# Fitting a nanobody to a Xanthomonadales cytoplasmic protein

The surface this nanobody covered in the model combined a helix, short strands and nearby loops, with hydrophobic side chains set among charged ones. It belongs to a cytoplasmic protein from Xanthomonadales, and the sequence shown may be just one domain. All structures and binding outcomes here are computational predictions, and none comes from an assay.

Target sequence: MTQVQTRMSRTSELSFNRQALASSQIAVCVYCLKEFQPSRITEWVDEGSGGETALCPFCDIDAVAGFNGEVDSAWVADEHRKQLEYK

Starting nanobody: QVQLQQSGGGLVQAGGSLRLSCAASGRTDSIGWMGWFRQAPGKEREFVGGIILTYNVPTYADSVRGRFTISRDDAKATVYLQMNSLKPEDTAVYYCATDDASSDGTSAGADFIWGQGTQVTVSS

This is the structural model for those sequences.
């Protein structure tokens, strides 16, 4: 009998993420690397018909992703690397 | 305030190895990331690799992945860059960097705290 393991980690992309973040257990900024409750997010960029994108409450960069359960630290690290390479 | 002191570097033949060190001092309790950049003559400074200290996850630029390895010694507040299989194209001044945890930062990389730099020269 095969045991199914459900992995639920990242809930959102870095953009157009208001709805996903509202239902996430934790948020992480991939620029400043702080973890925080999604309820700390008070500022959003209006992306028009695509929806809204969170700004990090600590550094104001639009680099916030949501997670349920554990943070995918490898994904966070790779996104942080991209922030440094694509200035 | 945080200061970064670099050591290591020098001249090595292609295929050789070097290890660079970057020791943090001062108020180090809020450092979340440390990394390495390099700048060759006439080129822009480029990312080499870094480590997210809170997750203990290293990342590398494609040009060095598989050849360079980052490790750490928390007791000494030091990170190391082990450089293997060195190529002449790796010749550069190498800088370690950290993000200033007290910075409110509105631009990527602009407010890093930088080490003094060390020359690595790889002869063919």
């Amino acid at each position: 009998m095969t045991q199914v393991q459900t992995r639920m980690s990242r809930t959102s992309e870095l953009s157009f993420n208001r709805q996903a973040l509202a239902s996430s257990q934790i948020a992480v900024c991939v620029y400043c690397l702080k973890e925080f409750q999604p309820s700390r997010i008070t500022e959003w960029v209006d992306e028009g018909s695509g929806g809204e994108t969170a700004l990090c409450p600590f550094c104001d960069i639009d680099a916030v992703a949501g997670f349920n359960g554990e943070v995918d630290s490898a994904w966070v690290a790779d996104e942080h690397r991209k922030q440094l390479e694509y200035k | 305030q945080v200061q970064l002191q670099q050591s290591g570097g020098g001249l090595v033949q292609a295929g050789g190895s070097l290890r660079l060190s970057c020791a943090a001092s001062g108020r180090t309790d809020s450092i979340g990331w440390m990394g390495w950049f390099r700048q060759a003559p006439g080129k822009e400074r480029e990312f080499v690799g870094g480590i997210i200290l809170t997750y203990n996850v290293p990342t590398y630029a494609d040009s060095v992945r598989g050849r360079f390895t980052i490790s750490r010694d928390d007791a000494k507040a030091t990170v190391y860059l082990q450089m293997n299989s060195l190529k002449p194209e790796d010749t550069a001044v190498y800088y370690c960097a950290t993000d200033d945890a007290s910075s409110d930062g509105t631009s990527a990389g602009a407010d890093f705290i930088w080490g003094q730099g060390t020359q690595v020269t790889v002869s063919s």

Numbering runs sequentially along each chain and follows no antibody scheme. The target's helix presented A77, H80, R81 and L84, its strands offered L33 and E35, and a loop added Y31. Each variant changed the binder's best design so far, called the parent sequence.

## 1. W33L, T106Y and A108V

In the binder, W33 of CDR1 rested against target H80 and L84. In CDR3, A108 met target Y31, while T106 had no steady partner. With all three replaced, predicted recognition of the target deteriorated sharply.

The variant could not be placed with confidence. Losing the broad tryptophan ring was a plausible cause, but the three effects could not be separated.

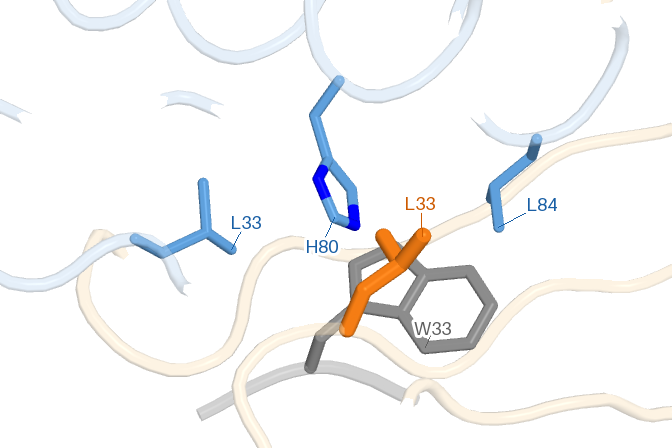
W33L beside target L33, H80 and L84, with the old side chain gray, the new one orange and target residues blue. Each close-up shows one of several predicted models, with close polar atoms joined by dashes; a bond that most other predictions lack is treated as absent in the text.

## 2. Y55Q

Binder Y55, in CDR2, hydrogen-bonded to target E35 and packed against E35, S73 and V76. When the binder took on glutamine here, the result was a large loss of predicted binding.

No reliable pose emerged. Glutamine can also form hydrogen bonds, so that ability alone seemed insufficient without tyrosine's reach and rigid ring.

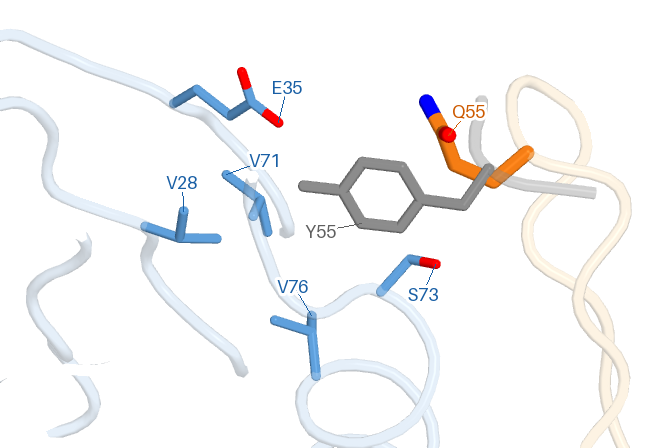
Y55Q laid onto the parent's pose, near target E35, S73 and V76.

## 3. V57P, T59N and D104E

The binder's CDR2 residues V57 and T59 both lay against target A77, and T59 also reached target R81. D104, in CDR3, grazed target F58. The computed interface with these changes was far worse than that of the parent sequence.

Its placement was uncertain. Proline may have distorted CDR2, or asparagine may have fitted the helix poorly, but neither was tested alone.

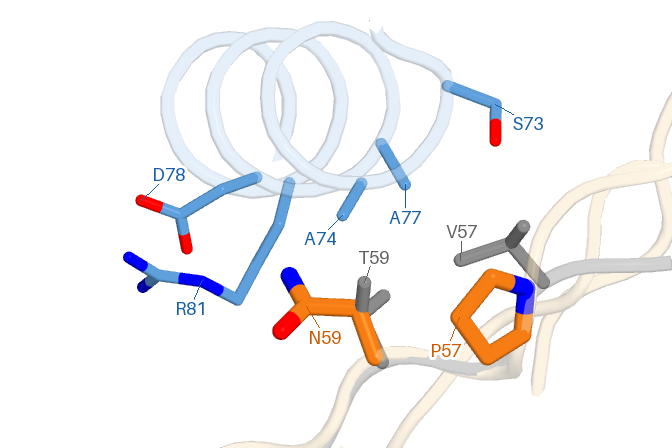
V57P and T59N laid onto the parent's pose, near target S73, A77 and R81.

## 4. Y55F, T59H and S107D

This variant removed the hydroxyl from binder Y55, the partner of target E35. It also replaced T59, which met target A77 and R81, and CDR3's S107, which brushed target Y31. According to the model, binding decreased greatly.

There was no convincing complex to inspect. Phenylalanine cannot make tyrosine's side-chain hydrogen bond, though the bulkier histidine or the added charge could also have been responsible.

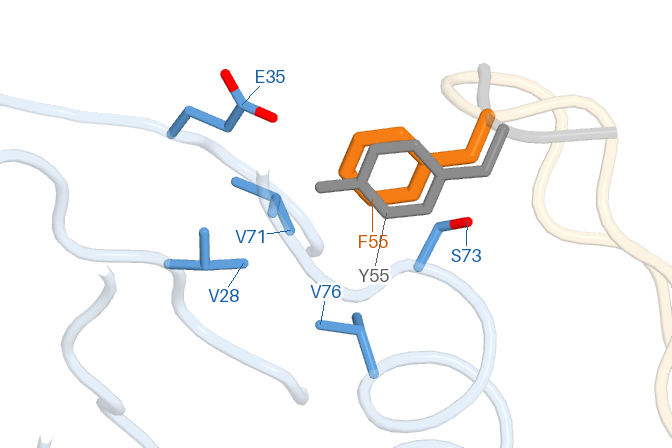
Y55F with target V28, E35, S73 and V76.

## 5. A101V

Binder A101, in CDR3, had no consistent contact with the target. Once it became valine, predicted recognition continued essentially unaltered.

Valine found no partner either, so its extra carbons probably added nothing to the interface. The change was not kept.

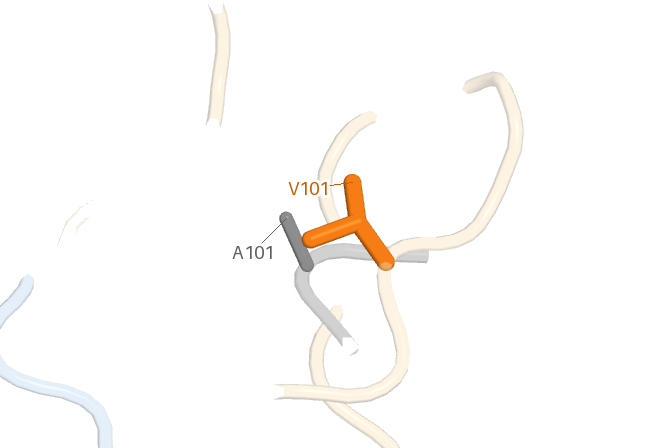
A101V, with no target residue close enough to be drawn.

## 6. V57R, A108G and F112L

Binder V57 touched target A77, while A108 and F112 in CDR3 touched target Y31 and L84, respectively. Taking on all three changes cost the binder much of its predicted binding.

The model settled on no dependable pose. Arginine put a long, charged chain at a small hydrophobic contact, and the other changes trimmed nonpolar surface. Any of them could have hurt.

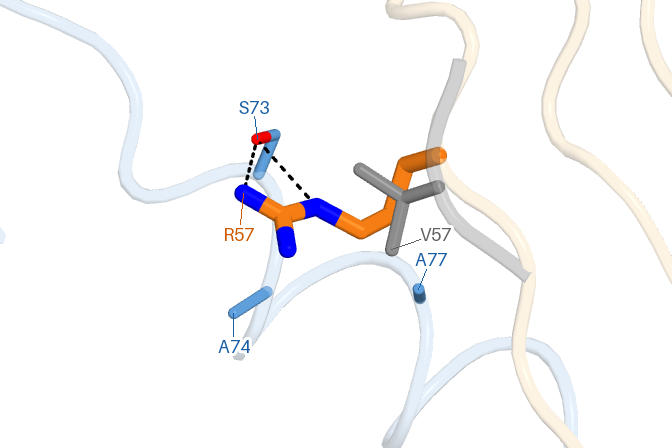
V57R beside target S73, A74 and A77.

## 7. Y55N, G105V and A108F

Binder Y55, bonded to target E35, became a short amide. Two CDR3 residues grew: G105, which skimmed target C59, and A108, which sat against target Y31. The predicted interface fell far below that of the parent sequence.

No trustworthy arrangement was found. Both the missing tyrosine and crowding in CDR3 were possible explanations.

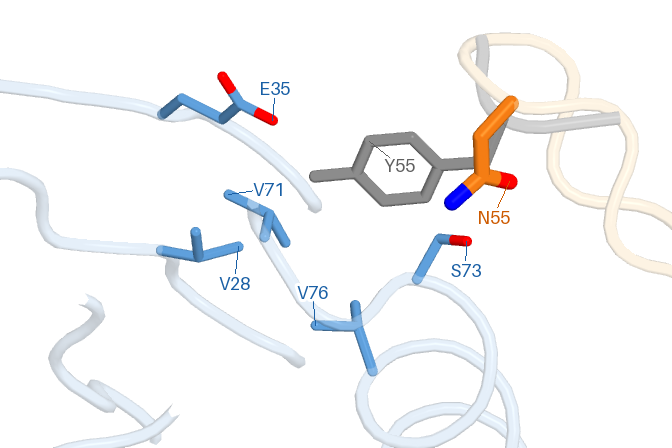
Y55N laid onto the parent's pose, near target E35, S73 and V76.

## 8. V57S

Binder V57, lying against target A77, was exchanged for the smaller, polar serine. In the model, this decreased binding.

Serine only grazed target S73 and A77, and a new hydrogen bond from binder W33 to target H80 did not compensate. This stretch of helix appeared to prefer a hydrophobic partner. The starting design remained the parent sequence.

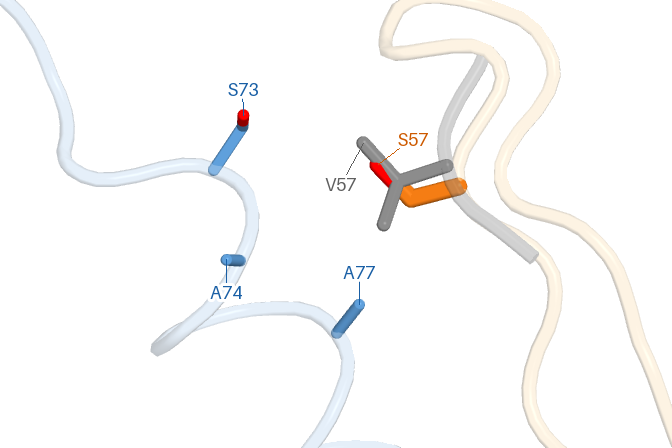
V57S facing target S73, A74 and A77.

## 9. G32K, I52V and S103D

Binder I52, in CDR2, packed against target L33 and A77. Neither G32 in CDR1 nor S103 in CDR3 had a steady contact. With these changes made, predicted recognition improved, and the variant became the parent sequence.

K32 now lay against target L33, V52 kept both of isoleucine's partners, and D103 lightly touched target K34. Binder Y55 also reached target V71. Lysine's long hydrocarbon stem may have added useful packing, and aspartate may have complemented the target lysine's charge, but no single change could be credited.

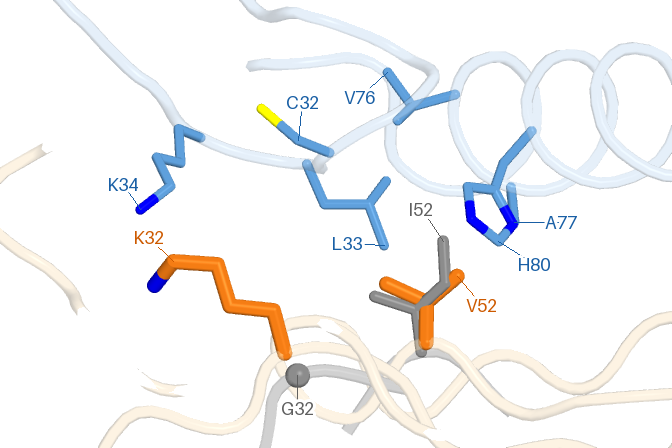
G32K and I52V among target L33, K34, A77 and H80.

## 10. V57I

Binder V57, still against target A77, was lengthened by one carbon. When the binder took on isoleucine, the result was better predicted binding, and the change was carried forward.

I57 covered target S73 as well as A77, probably filling space that valine and serine left open. Elsewhere, binder Y55 lost target V71, and framework residue D62 gained a backbone hydrogen bond to target E85, although this brought two negative charges close together.

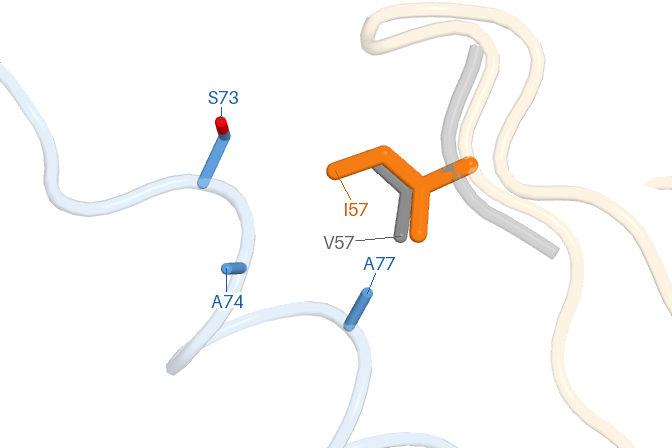
V57I alongside target S73, A74 and A77.

## 11. W33Y

Binder W33, which by now spanned target L33, H80 and L84, was swapped for another aromatic residue. The computed interface was worse than that of the parent sequence.

Tyrosine kept all three partners, but binder D62 lost its bond to target E85. The local contacts did not explain the decline, though a single ring may have covered the patch less fully than tryptophan's two.

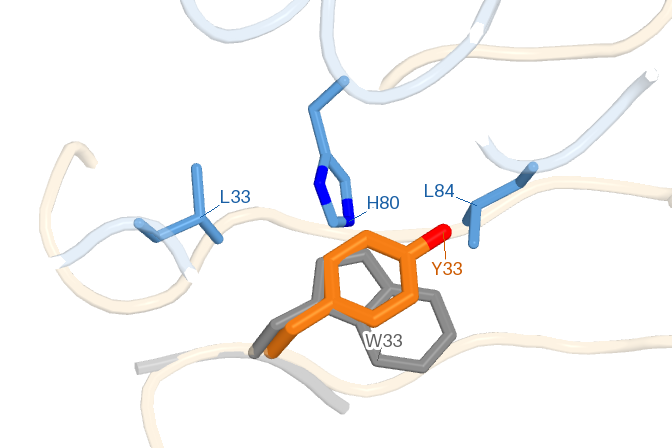
W33Y against target L33, H80 and L84.

## 12. Y55K

Lysine replaced binder Y55, which hydrogen-bonded to target E35 and leaned on target S73 and V76. According to the model, this greatly reduced binding.

The variant had no credible pose. Lysine could in principle pair with glutamate, but an opposite charge apparently could not stand in for tyrosine's shape.

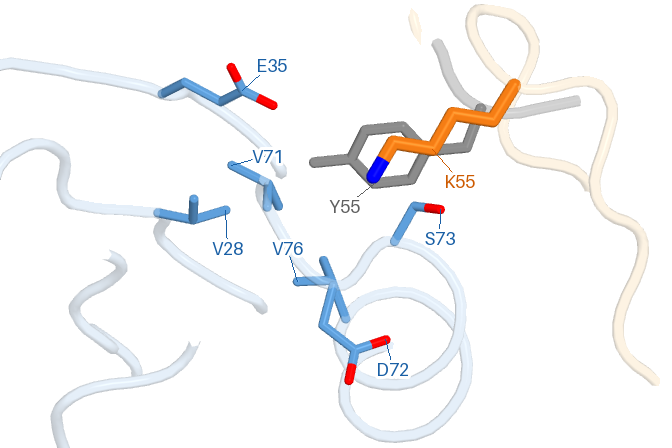
Y55K laid onto the parent's pose, near target E35, D72, S73 and V76.

## 13. A110M

Binder A110, in CDR3, made glancing contact with target Y31 and C59. With methionine there, predicted recognition stayed about the same.

M110 settled against target C59, yet the closer contact brought no clear benefit, perhaps because confining a flexible chain has its own cost. Alanine stayed.

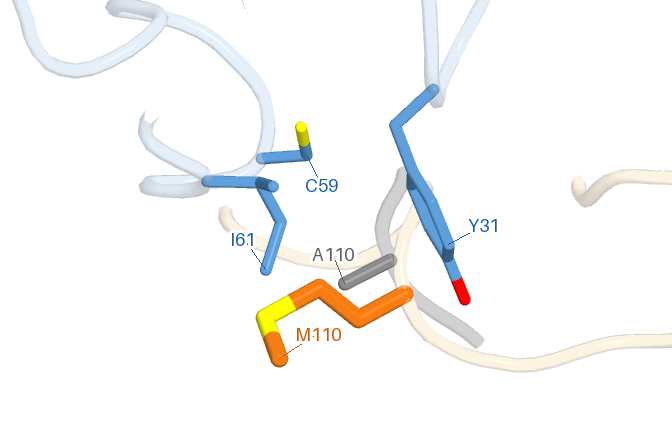
A110M near target Y31, C59 and I61.

## 14. W33Q, S102D and T106F

Binder W33 covered target L33, H80 and L84. In CDR3, S102 made a backbone hydrogen bond to target K34, and T106 brushed target F58. Replacing all three resulted in a heavy loss of predicted binding.

The pose shifted, and each new residue only skimmed those partners. Binder K32, F37 and D62 lost their contacts with target K34, L84 and E85, respectively. Removing tryptophan was a likely contributor, though it was not isolated here.

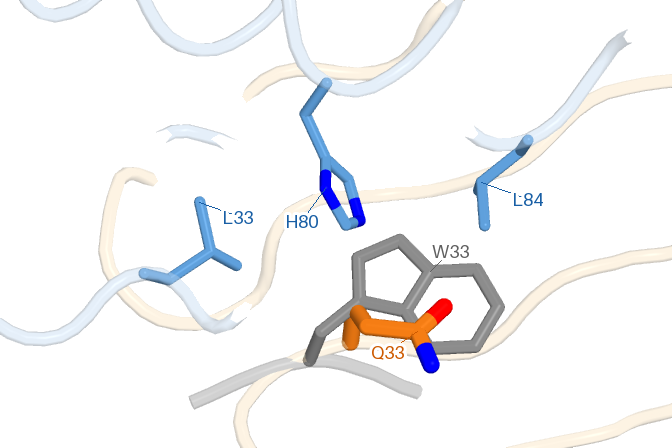
W33Q with target L33, H80 and L84.

## 15. S102L

Binder S102, with its backbone hydrogen bond to target K34, was changed on its own to leucine. The predicted interface roughly equalled that of the parent sequence.

L102 retained only a faint contact with target K34, suggesting that the bond contributed little. The parent sequence kept serine.

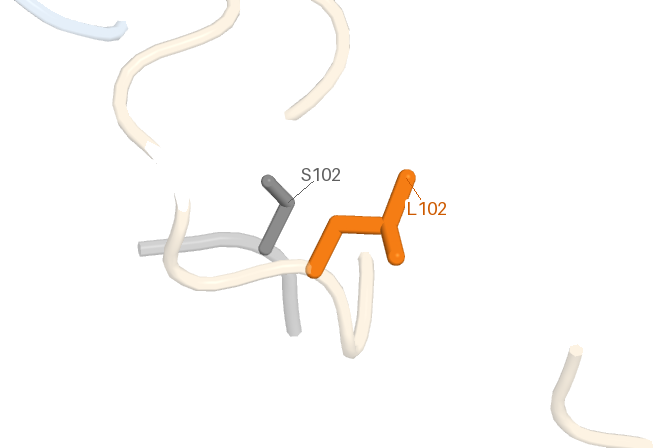
S102L, with no target residue near enough to appear.

## 16. W33V

Valine took the place of binder W33, the ring across target L33, H80 and L84. Modelled binding dropped steeply.

V33 reached only target H80. In the binder's framework, F37 lost target L84 and D62 lost target E85. Being hydrophobic was apparently not enough at a position that had to bridge strand and helix.

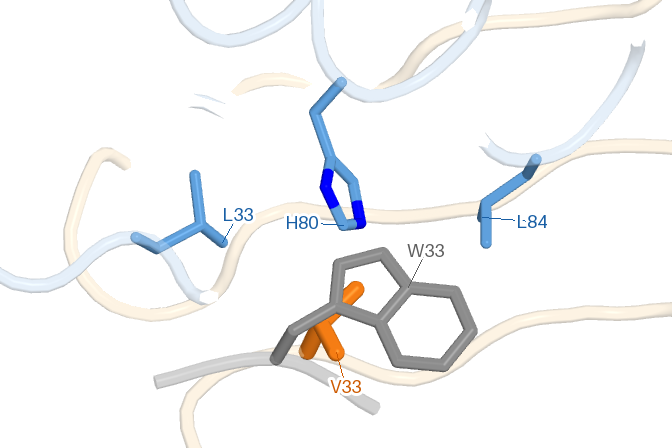
W33V opposite target L33, H80 and L84.

## 17. S107P

Binder S107, in CDR3, lightly touched target F58 in this parent sequence. After the change to proline, predicted recognition carried on much as before.

Proline's ring nestled against target F58, but extra packing at this loop seemed to matter little. The change was not adopted.

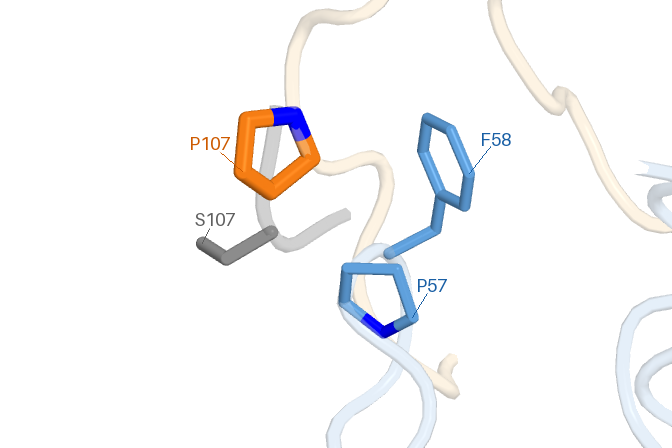
S107P beside target P57 and F58.

## 18. T106M, A110W and F112V

In the binder's CDR3, T106 grazed target F58, A110 grazed target Y31 and C59, and F112 pressed against target L84. With these three changes, the outcome was a large loss of computed binding.

W110 met target Y31 and L84, but M106 and V112 had no steady partners. Binder K32, W33 and D62 also lost target K34, L33 and E85, respectively. The new tryptophan may have disturbed the fit, or the phenylalanine may have been missed.

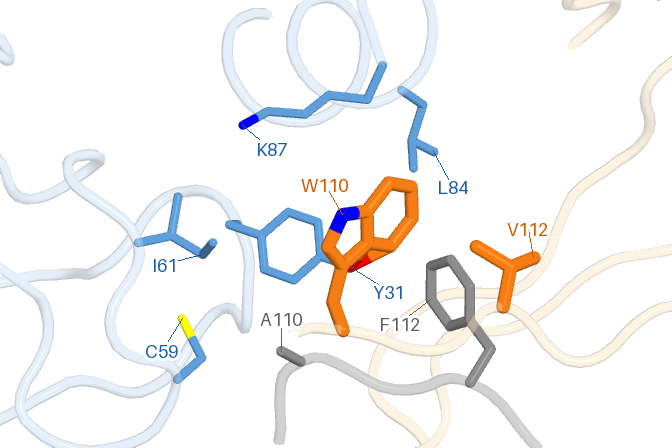
A110W and F112V near target Y31, C59 and L84.

## 19. Y55G

Glycine removed the whole side chain of binder Y55, which engaged target E35, S73 and V76. The predicted interface was worse than that of the parent sequence.

G55 made no lasting contact. The decline was smaller than with glutamine or lysine, so an empty site may have been less disruptive than an ill-fitting polar chain.

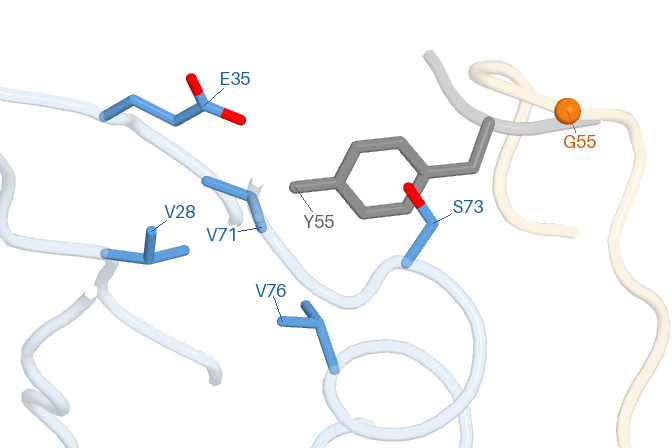
Y55G with target E35, V71, S73 and V76.

## What this target wants from a binder

The best design was variant 10, carrying G32K, I52V, V57I and S103D. Its predicted binding was far better than that of the starting nanobody, with moderate confidence in the modelled interface.

Final sequence: QVQLQQSGGGLVQAGGSLRLSCAASGRTDSIKWMGWFRQAPGKEREFVGGIVLTYNIPTYADSVRGRFTISRDDAKATVYLQMNSLKPEDTAVYYCATDDASDDGTSAGADFIWGQGTQVTVSS

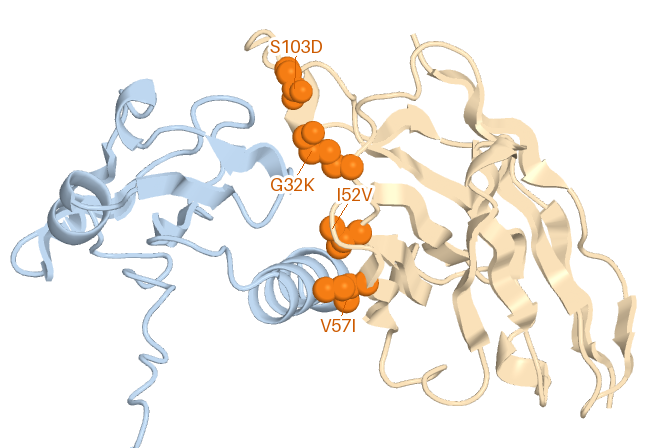
The final complex, with the target pale blue, the binder pale orange and side chains that differ from the start as orange spheres.

The predictions favored two aromatic anchors on the binder: tryptophan at 33, spanning target L33, H80 and L84, and tyrosine at 55, bonding to target E35 while lying against the helix. At binder position 57, isoleucine did better than valine, and serine did worse, pointing to a branched hydrophobic chain over target S73 and A77.

Binder K32, V52 and D103 were favored as a group. Binder F37, F47 and F112 gathered around target L84, and binder T59 met target A77 and R81, though none of these was changed alone.

The predictions argued against shrinking binder position 33, removing the ring at 55, or making 57 polar. Single hydrophobic changes at CDR3 positions 101, 102, 107 and 110 were tolerated without clear gain. What the models favored was close, well-shaped packing across the target's helix and the adjoining strand.